A nanobody aimed at this YbjN domain-containing protein, from a mine drainage metagenome, faced a chemically mixed surface. Strands carrying hydrophobic and basic side chains lay beside loops rich in carboxylates, so a binder had to cover nonpolar surface while accommodating charges of both signs. All structures and binding outcomes described here came from computation, and none was measured.

Target sequence: MIEEVVRGIEAALDEEWLLHDRDDDEDAFRVSFKSEGARYFAIAYRDDPTFVMIGSGWTLPDDVEFAEAVELANQLNAKKKLAKVAIWEEERDVLFTIETLAATGDEIQQHMERILDVLRDTAQSFFNTLRSDDAS

Starting nanobody: EVQLVESGGGLVQPGGSLRLSCAASGGTSFINKLGWFRQAPGKEREFVAAINWDSGSPAYADSVKGRFTISADNSKNTAYLQMNSLKPEDTAVYYCAKDRGPDRYDWGQGTLVTVSS

Backbone model:
């Protein structure tokens, strides 16, 4: 039941002391939360109840060229386990996601700390590398 | 549920200005962003501008940079699009959009902007 998966997400966030909001609609359960200054989301779809997406979205700084960001995203996707980095050119969105299959809420709760660590570390690697291009 | 209400469209002469508003309520997104797309007859809907409510960072399509300015009033959950130096090619229905996840937007009803002599 998709509700058990969503309860597992919320239980994992409660265990981490992370306040969260629900914004469900006809096709998905959607959870929003903040951790360490970043906004995260989790989505579970009603027609695909074992699929869970957890991610964090950012806006590229004005002075970062799209081609540079895409090159870095490709390098991270090739090296990092679990995380996916995607970039939208005109919107200048950078999205870090982990997509996984979970049959139960317990599976999500068991892995949530690692999921958040991987997302945080991937985002830090991305932005720290962009900043080091400015260092002399 | 997210609800999006656009206003401010109308008829304006080339070189003129209009200010669009989008009042948003509800909804969760992976990026706390509100934006504008537009669609001219016979064309696909295209990105115009967006603003991240957490950071205040704007993004603009190349075709509108320097002429359009997006801003936000978080106390009213409203984003504004100031459109200056309007051209006939800016004629379109302008849609407010809110991110609901990867490749998913919720859309307003649209407001018509006509730029004509």
């Amino acid at each position: 039941m998709i509700e058990e998966v969503v309860r597992g997400i919320e239980a994992a966030l409660d265990e981490e002391w992370l306040l969260h909001d629900r914004d469900d609609d006809e096709d998905a359960f959607r959870v929003s939360f903040k951790s360490e200054g970043a906004r995260y989301f989790a989505i579970a779809y009603r027609d695909d109840p074992t699929f869970v997406m957890i991610g964090s979205g950012w806006t590229l700084p004005d002075d970062v060229e799209f081609a540079e960001a895409v090159e870095l995203a490709n390098q991270l996707n090739a090296k990092k386990k679990l995380a996916k980095v995607a970039i939208w050119e005109e919107e200048r969105d950078v999205l870090f996601t982990i997509e996984t299959l979970a049959a139960t809420g317990d599976e999500i709760q068991q892995h949530m700390e690692r999921i958040l660590d991987v997302l945080r570390d991937t985002a830090q690697s991305f932005f720290n590398t962009l900043r080091s291009d400015d260092a002399s | 549920e997210v609800q999006l209400v656009e206003s401010g469209g109308g008829l304006v002469q080339p070189g003129g200005s209009l200010r669009l508003s989008c009042a948003a309520s509800g909804g969760t997104s992976f990026i706390n962003k509100l934006g504008w797309f537009r669609q001219a007859p016979g064309k696909e809907r295209e990105f115009v501008a967006a603003i991240n409510w957490d950071s205040g960072s704007p993004a603009y399509a190349d075709s509108v940079k320097g002429r359009f300015t997006i801003s936000a009033d978080n106390s009213k959950n409203t984003a504004y699009l100031q459109m200056n130096s309007l051209k006939p090619e800016d004629t379109a229905v302008y849609y407010c959009a809110k991110d609901r996840g990867p490749d998913r937007y919720d859309w307003g009803q649209g407001t018509l902007v006509t730029v004509s002599s």

Residues are numbered sequentially along each chain, without an antibody numbering scheme. Every mutation was in the binder, and each mutant was built from and compared with the reference, meaning the best design up to that point.

The first mutant combined Ile31 to Asp and Lys33 to Val in CDR1 with Arg100 to Lys in CDR3, and was predicted to bind far less avidly than the reference. Ile31 had rested against the target's Gly57 and Asp93, Lys33 had paired with that same aspartate, and Arg100 had formed salt bridges to the target's Asp23 and Asp25. The mutant could not be placed reliably. Adding a carboxylate near Asp93 while removing its positive partner was plausibly unfavorable, though no single mutation could be blamed.

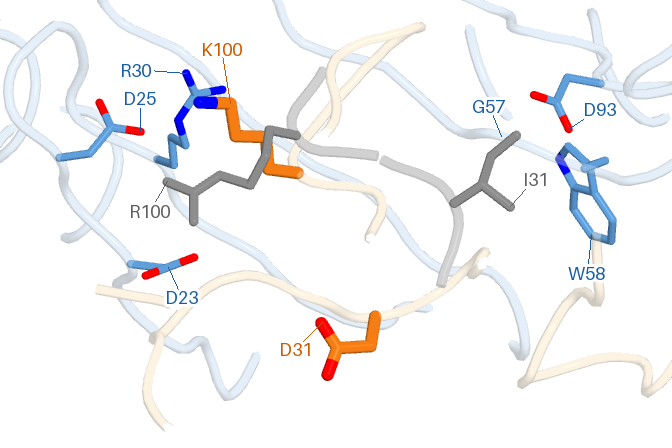
Arg100 to Lys and Ile31 to Asp, laid onto the earlier pose, with old side chains gray, new ones orange, and target residues including Asp23, Asp25 and Asp93 blue. Only one of the repeated predictions is pictured each time, with dashes for its possible hydrogen bonds; some don't hold up in repeat predictions, and the text doesn't count them.

For Phe30 to Leu in CDR1, the short version was no real change in predicted binding. The phenylalanine had lain against the target's Phe41 and Leu95, while leucine met Phe41 and Ile43. This hydrophobic patch apparently did not require an aromatic partner. Phe30 stayed.

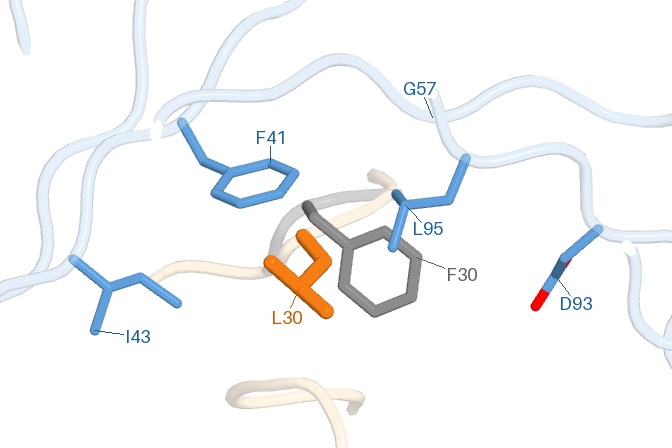
Phe30 to Leu, with the target's Phe41, Ile43 and Leu95.

The Arg104 to His mutant, in CDR3, was expected to show binding on par with the reference. Arginine had made a salt bridge to the target's Asp27 but sat near the target's similarly charged Arg30. Histidine gave up the bridge and hydrogen-bonded to Arg30 instead. The effects may have cancelled, and the mutation was not kept.

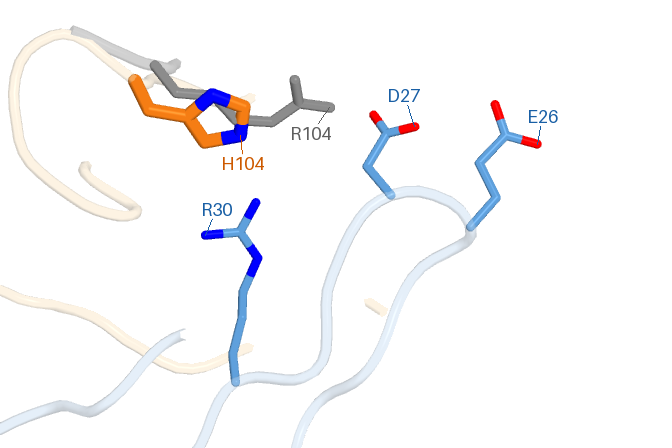
Arg104 to His, with the target's Glu26, Asp27 and Arg30.

Ser57 to Leu, applied to CDR2, yielded a tighter predicted binder. Serine had touched only the target's Thr59, whereas leucine also reached the neighboring Pro61, probably burying more nonpolar surface. The binder's framework Asp62 also gained a backbone hydrogen bond to the target's Glu90. This mutant became the reference.

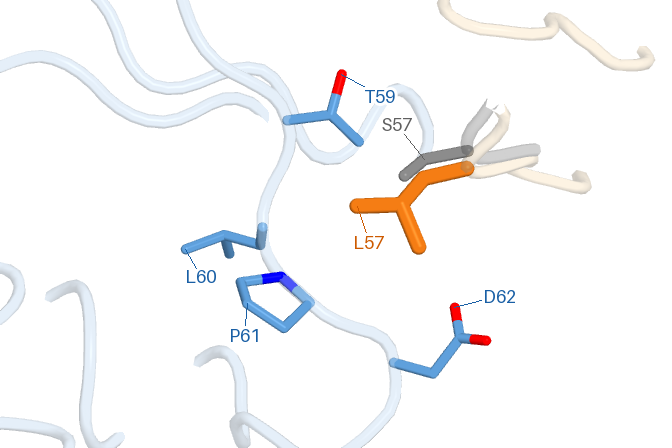
Ser57 to Leu, with the target's Thr59 and Pro61.

For Lys33 to Ala, the model predicted severely impaired binding. The lysine had formed a salt bridge with the target's Asp93 and a hydrogen bond to the backbone of the target's Glu91. Alanine could supply neither, and no dependable binding arrangement emerged. This single mutation marked Lys33 as a probable anchor, and suggested that its loss could have been enough to explain the first mutant.

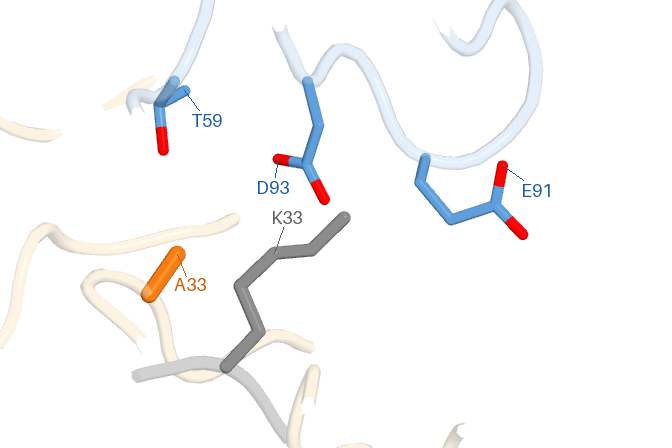
Lys33 to Ala, with the target's Thr59, Glu91 and Asp93.

The Leu57 to Thr mutant was predicted to bind less avidly than the reference. Threonine still met the target's Thr59 but no longer reached Pro61. Elsewhere, the binder's Ile31, Asn52 and Ala59 lost contact with the target's Leu95, Thr59 and Glu91, respectively. The shorter, branched side chain seemed to seat this region less well, so Leu57 stayed.

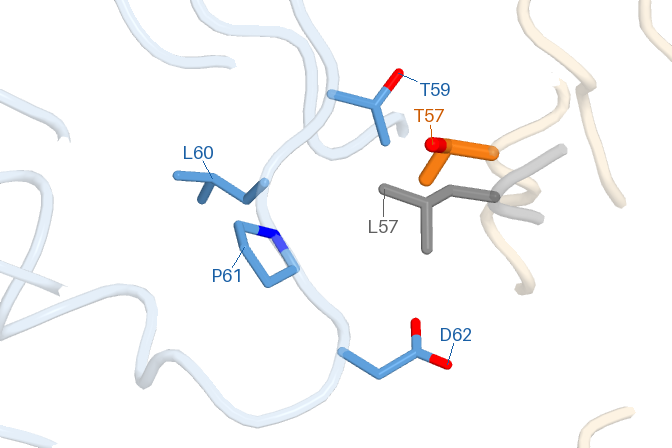
Leu57 to Thr, with the target's Thr59 and Pro61.

Phe30 to His came out with worse predicted binding. Both rings lay against the target's Phe41, but the binder's Thr28 lost contact with the target's Asp23, and the framework hydrogen bond to the target's Glu90 disappeared. A new contact between the binder's Pro102 and the target's Trp88 did not compensate. Since leucine had been tolerated, histidine's polarity was a reasonable suspect, and Phe30 was retained.

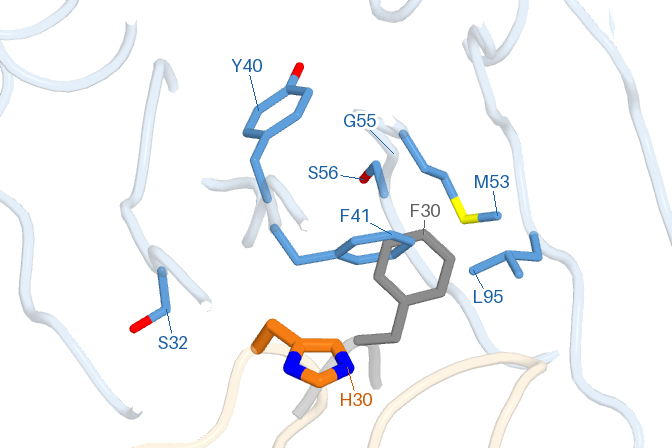
Phe30 to His, with the target's Phe41, Met53 and Leu95.

With Ile31 to Val, binding was expected to match the reference. In this reference, isoleucine touched the target's Gly57 and Leu95, while valine touched Gly57 and Asp93. Either branched hydrophobic residue seemed able to cover the surface left open by the glycine. Ile31 stayed.

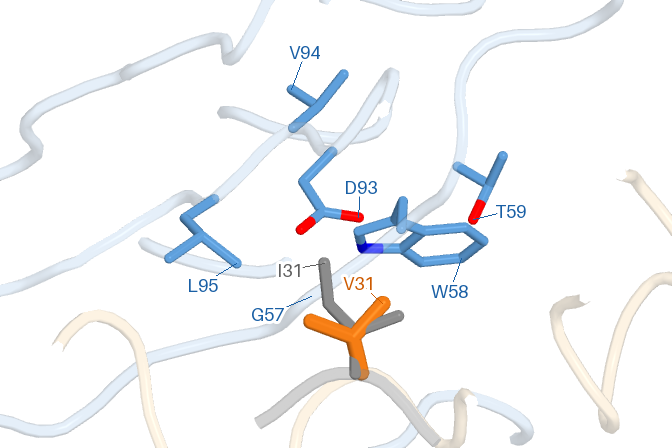
Ile31 to Val, with the target's Gly57, Asp93 and Leu95.

Asn52 to Thr, in CDR2, yielded a far looser predicted binder. Threonine preserved a hydrogen bond to the target's Thr59 but lost the asparagine's snug contact with it, and the nanobody shifted. The binder's Thr28, Phe30 and Ile31 came away from the target's Asp23, Phe41 and Gly57, although its Lys98 found a salt bridge to Asp23. Side-chain shape, as well as hydrogen bonding, therefore appeared to matter, and Asn52 was kept.

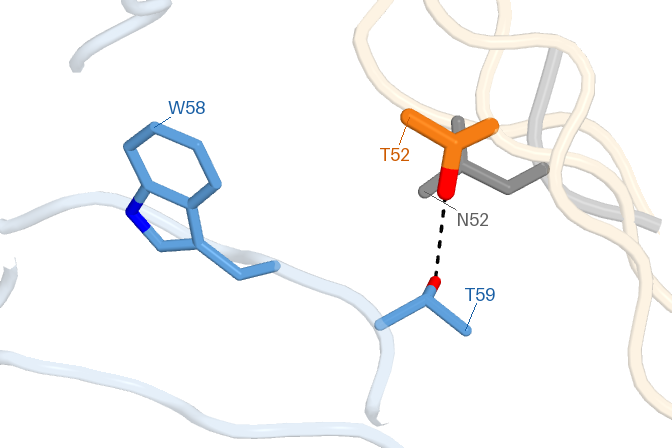
Asn52 to Thr, with the target's Trp58 and Thr59.

For Asp103 to Tyr in CDR3, the model predicted essentially unaltered binding. Aspartate had hydrogen-bonded to the target's Tyr45, whereas tyrosine leaned on the target's Trp88. That aromatic contact may have offset the missing bond and several other losses, including that between the binder's Pro102 and the target's Leu95. The reference was unchanged.

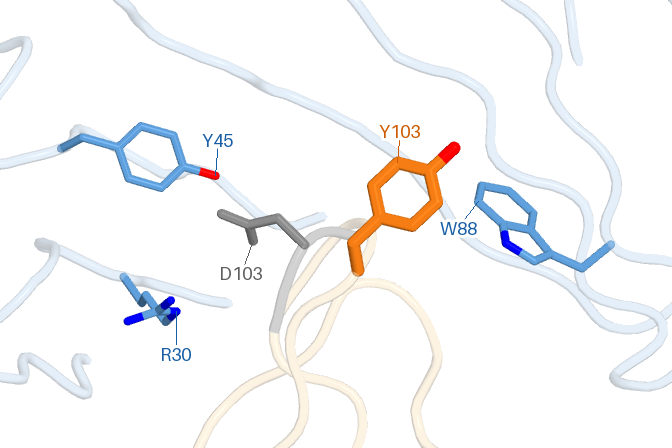
Asp103 to Tyr, with the target's Arg30, Tyr45 and Trp88.

The Gly101 to Phe mutant, also in CDR3, was predicted to bind more avidly than the reference. Glycine had only grazed the target's Ile43, but the new ring spread across the target's Asp23, Arg30, Val31, Ser32 and Phe41. It presumably filled vacant space over the strands. The binder's Phe30 and Pro102 gained contacts with the target's Gly57 and Ile43, while some others were lost, including the hydrogen bond from Arg100 to the target's Asp23 backbone. This mutant became the reference.

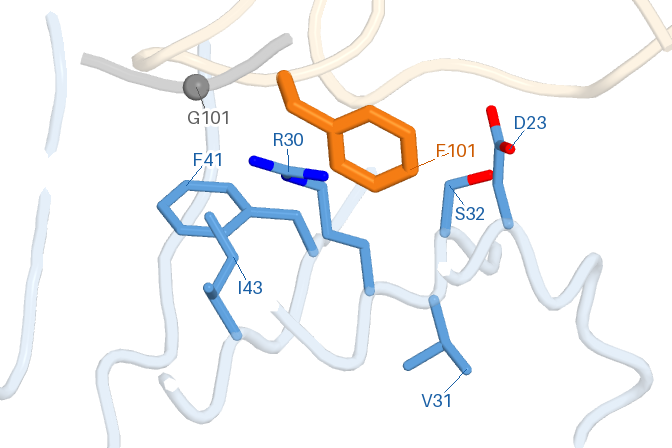
Gly101 to Phe, with the target's Asp23, Arg30, Val31, Ser32 and Phe41.

For Ile31 to Leu, Asp99 to Asn and Asp103 to Gln together, the computed verdict was worse binding. Leu31 kept contact with the target's Gly57 and exchanged Asp93 for Trp58. In CDR3, Asn99 replaced a repulsion from the target's Asp93 with a hydrogen bond. Gln103 moved against the target's Trp88, giving up the aspartate's salt bridge to Arg30 and hydrogen bond to Tyr45. Those losses may have outweighed the relief near Asp93, but the contributions could not be separated. None of these mutations was kept.

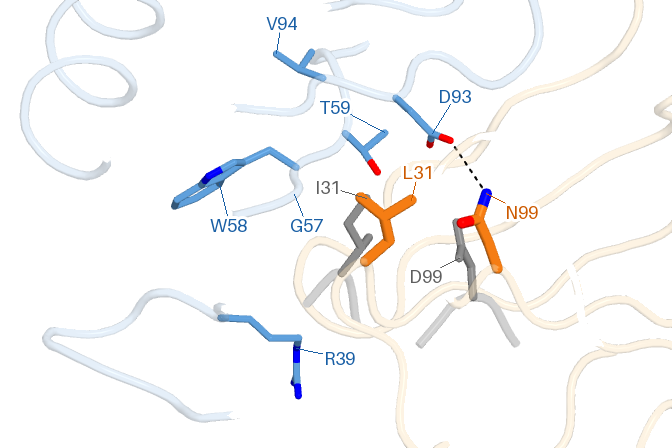
Ile31 to Leu and Asp99 to Asn, with the target's Gly57, Trp58 and Asp93.

A mutant carrying Gly27 to Lys, Asp54 to Leu and Asp103 to Phe, one in each CDR, was expected to show much weaker binding. Gly27 had merely brushed the target's Asp21, while lysine engaged the target's Asp23 and Arg22 backbone. Leu54 lay against the target's Lys34, Ala38 and Arg39 but could not preserve the salt bridge to Arg39. Phe103 traded the target's Arg30 and Tyr45 for Met53, and the whole binder moved. Removing carboxylates that had paired with target arginines was a plausible cause, though unproven in this combination. The reference stood.

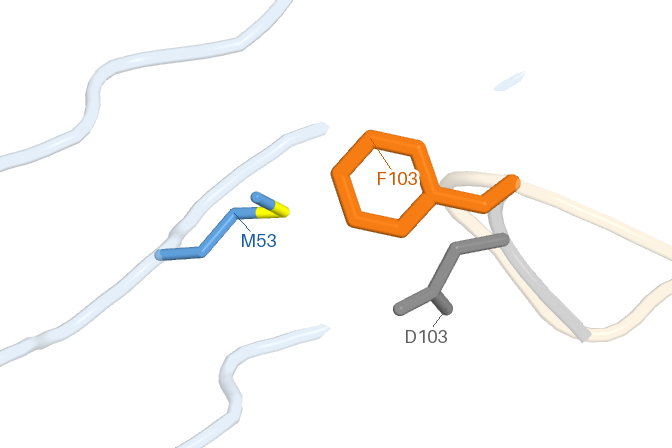
Asp103 to Phe, with the old binder laid onto the new pose and the target's Met53 drawn.

Trp53 to Leu, Leu57 to Ser and Asp99 to Ile together yielded a predicted binder equivalent to the reference. Neither residue at position 53 made lasting contact with the target. Ser57 lost the target's Pro61 but hydrogen-bonded to the target's Asp62, and Ile99 removed the repulsion from the target's Asp93 without forming a stable contact. Because leucine had earlier outperformed serine, these changes may have compensated for its loss. The mutant was not adopted.

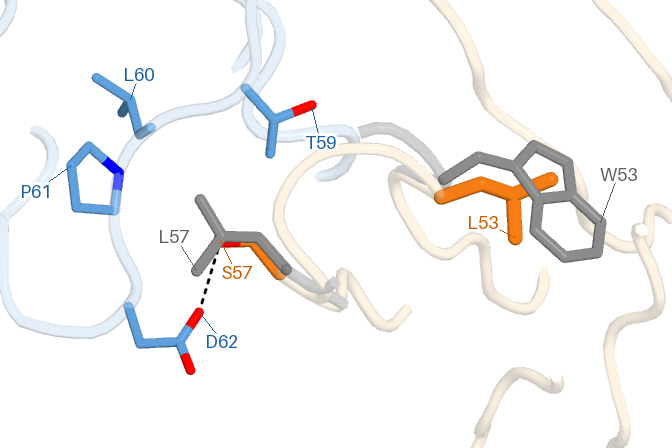
Leu57 to Ser and Trp53 to Leu, with the target's Thr59, Pro61 and Asp62.

For Ser29 to Gly in CDR1, the model predicted no real change in binding. Serine had only skimmed the target's Ser32 and Arg39, and glycine remained marginally in touch with Arg39. The binder's Thr28 lost its close fit against the target's Asp21 at no evident cost. The serine side chain seemed to contribute little, and the reference was unchanged.

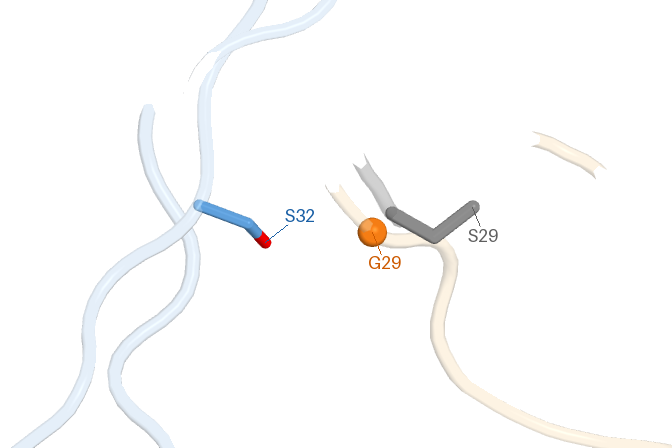
Ser29 to Gly, with the target's Ser32.

The mutant combining Thr28 to Glu, Ser29 to Gly and Arg104 to Tyr was predicted to bind more avidly than the reference. Threonine had hydrogen-bonded to the target's Asp21 and Ser32, whereas glutamate formed salt bridges with the target's Lys34 and Arg39. Gly29 again made only slight contact. Tyr104 surrendered the arginine's salt bridges, by then to the target's Asp23 and Asp25, but also ended its repulsion from the target's Arg30, which the ring scarcely reached. Better charge matching was a plausible explanation. Gly29 alone had been neutral, but neither of the other mutations was isolated, so credit belonged to the set, which was carried forward.

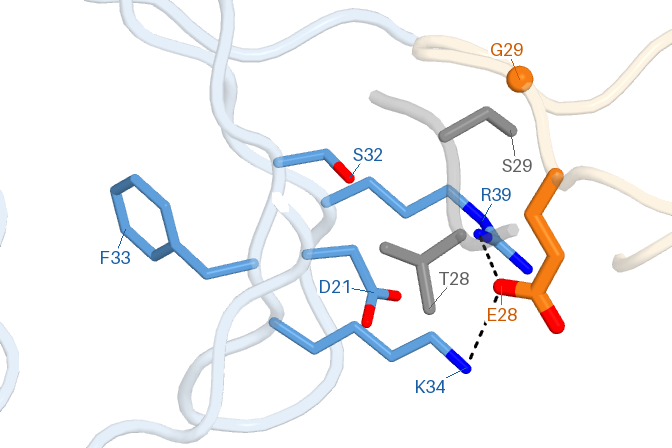
Thr28 to Glu and Ser29 to Gly, with the target's Asp21, Ser32, Lys34 and Arg39.

That mutant was the best design overall, differing from the start by Glu28, Gly29, Leu57, Phe101 and Tyr104. Its interface was modelled with confidence, and its predicted binding was far better than that of the starting nanobody.

Final nanobody: EVQLVESGGGLVQPGGSLRLSCAASGGEGFINKLGWFRQAPGKEREFVAAINWDSGLPAYADSVKGRFTISADNSKNTAYLQMNSLKPEDTAVYYCAKDRFPDYYDWGQGTLVTVSS

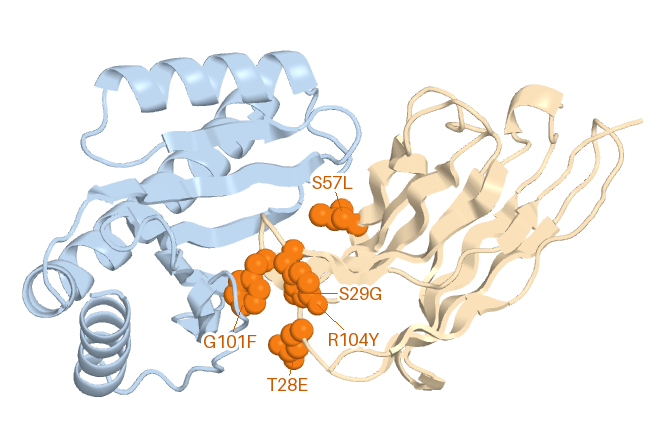
The final complex, with the target pale blue, the binder pale orange, and side chains that differ from the start shown as orange spheres.

The predictions favored a binder that covered the target's strands with hydrophobic side chains and matched the surrounding charges individually. The clearest requirements were Lys33, paired with the target's Asp93, and Asn52, fitted against the target's Thr59. The gains traceable to single mutations came from Leu57 reaching the target's Pro61 and Phe101 covering the surface around the target's Ser32 and Phe41. Binder position 30 accepted Phe or Leu, and position 31 accepted Ile or Val.

The favored design also set Glu28 and Asp54 against the target's Lys34 and Arg39 patch, Asp103 against its Arg30, and Arg100 against its Asp23, although the individual value of these pairs was not established. Binder positions 29 and 104 appeared more forgiving. The predictions argued against removing Lys33, placing histidine at position 30, using threonine at 52 or 57 and, more tentatively, stripping away the carboxylates that faced the target's arginines.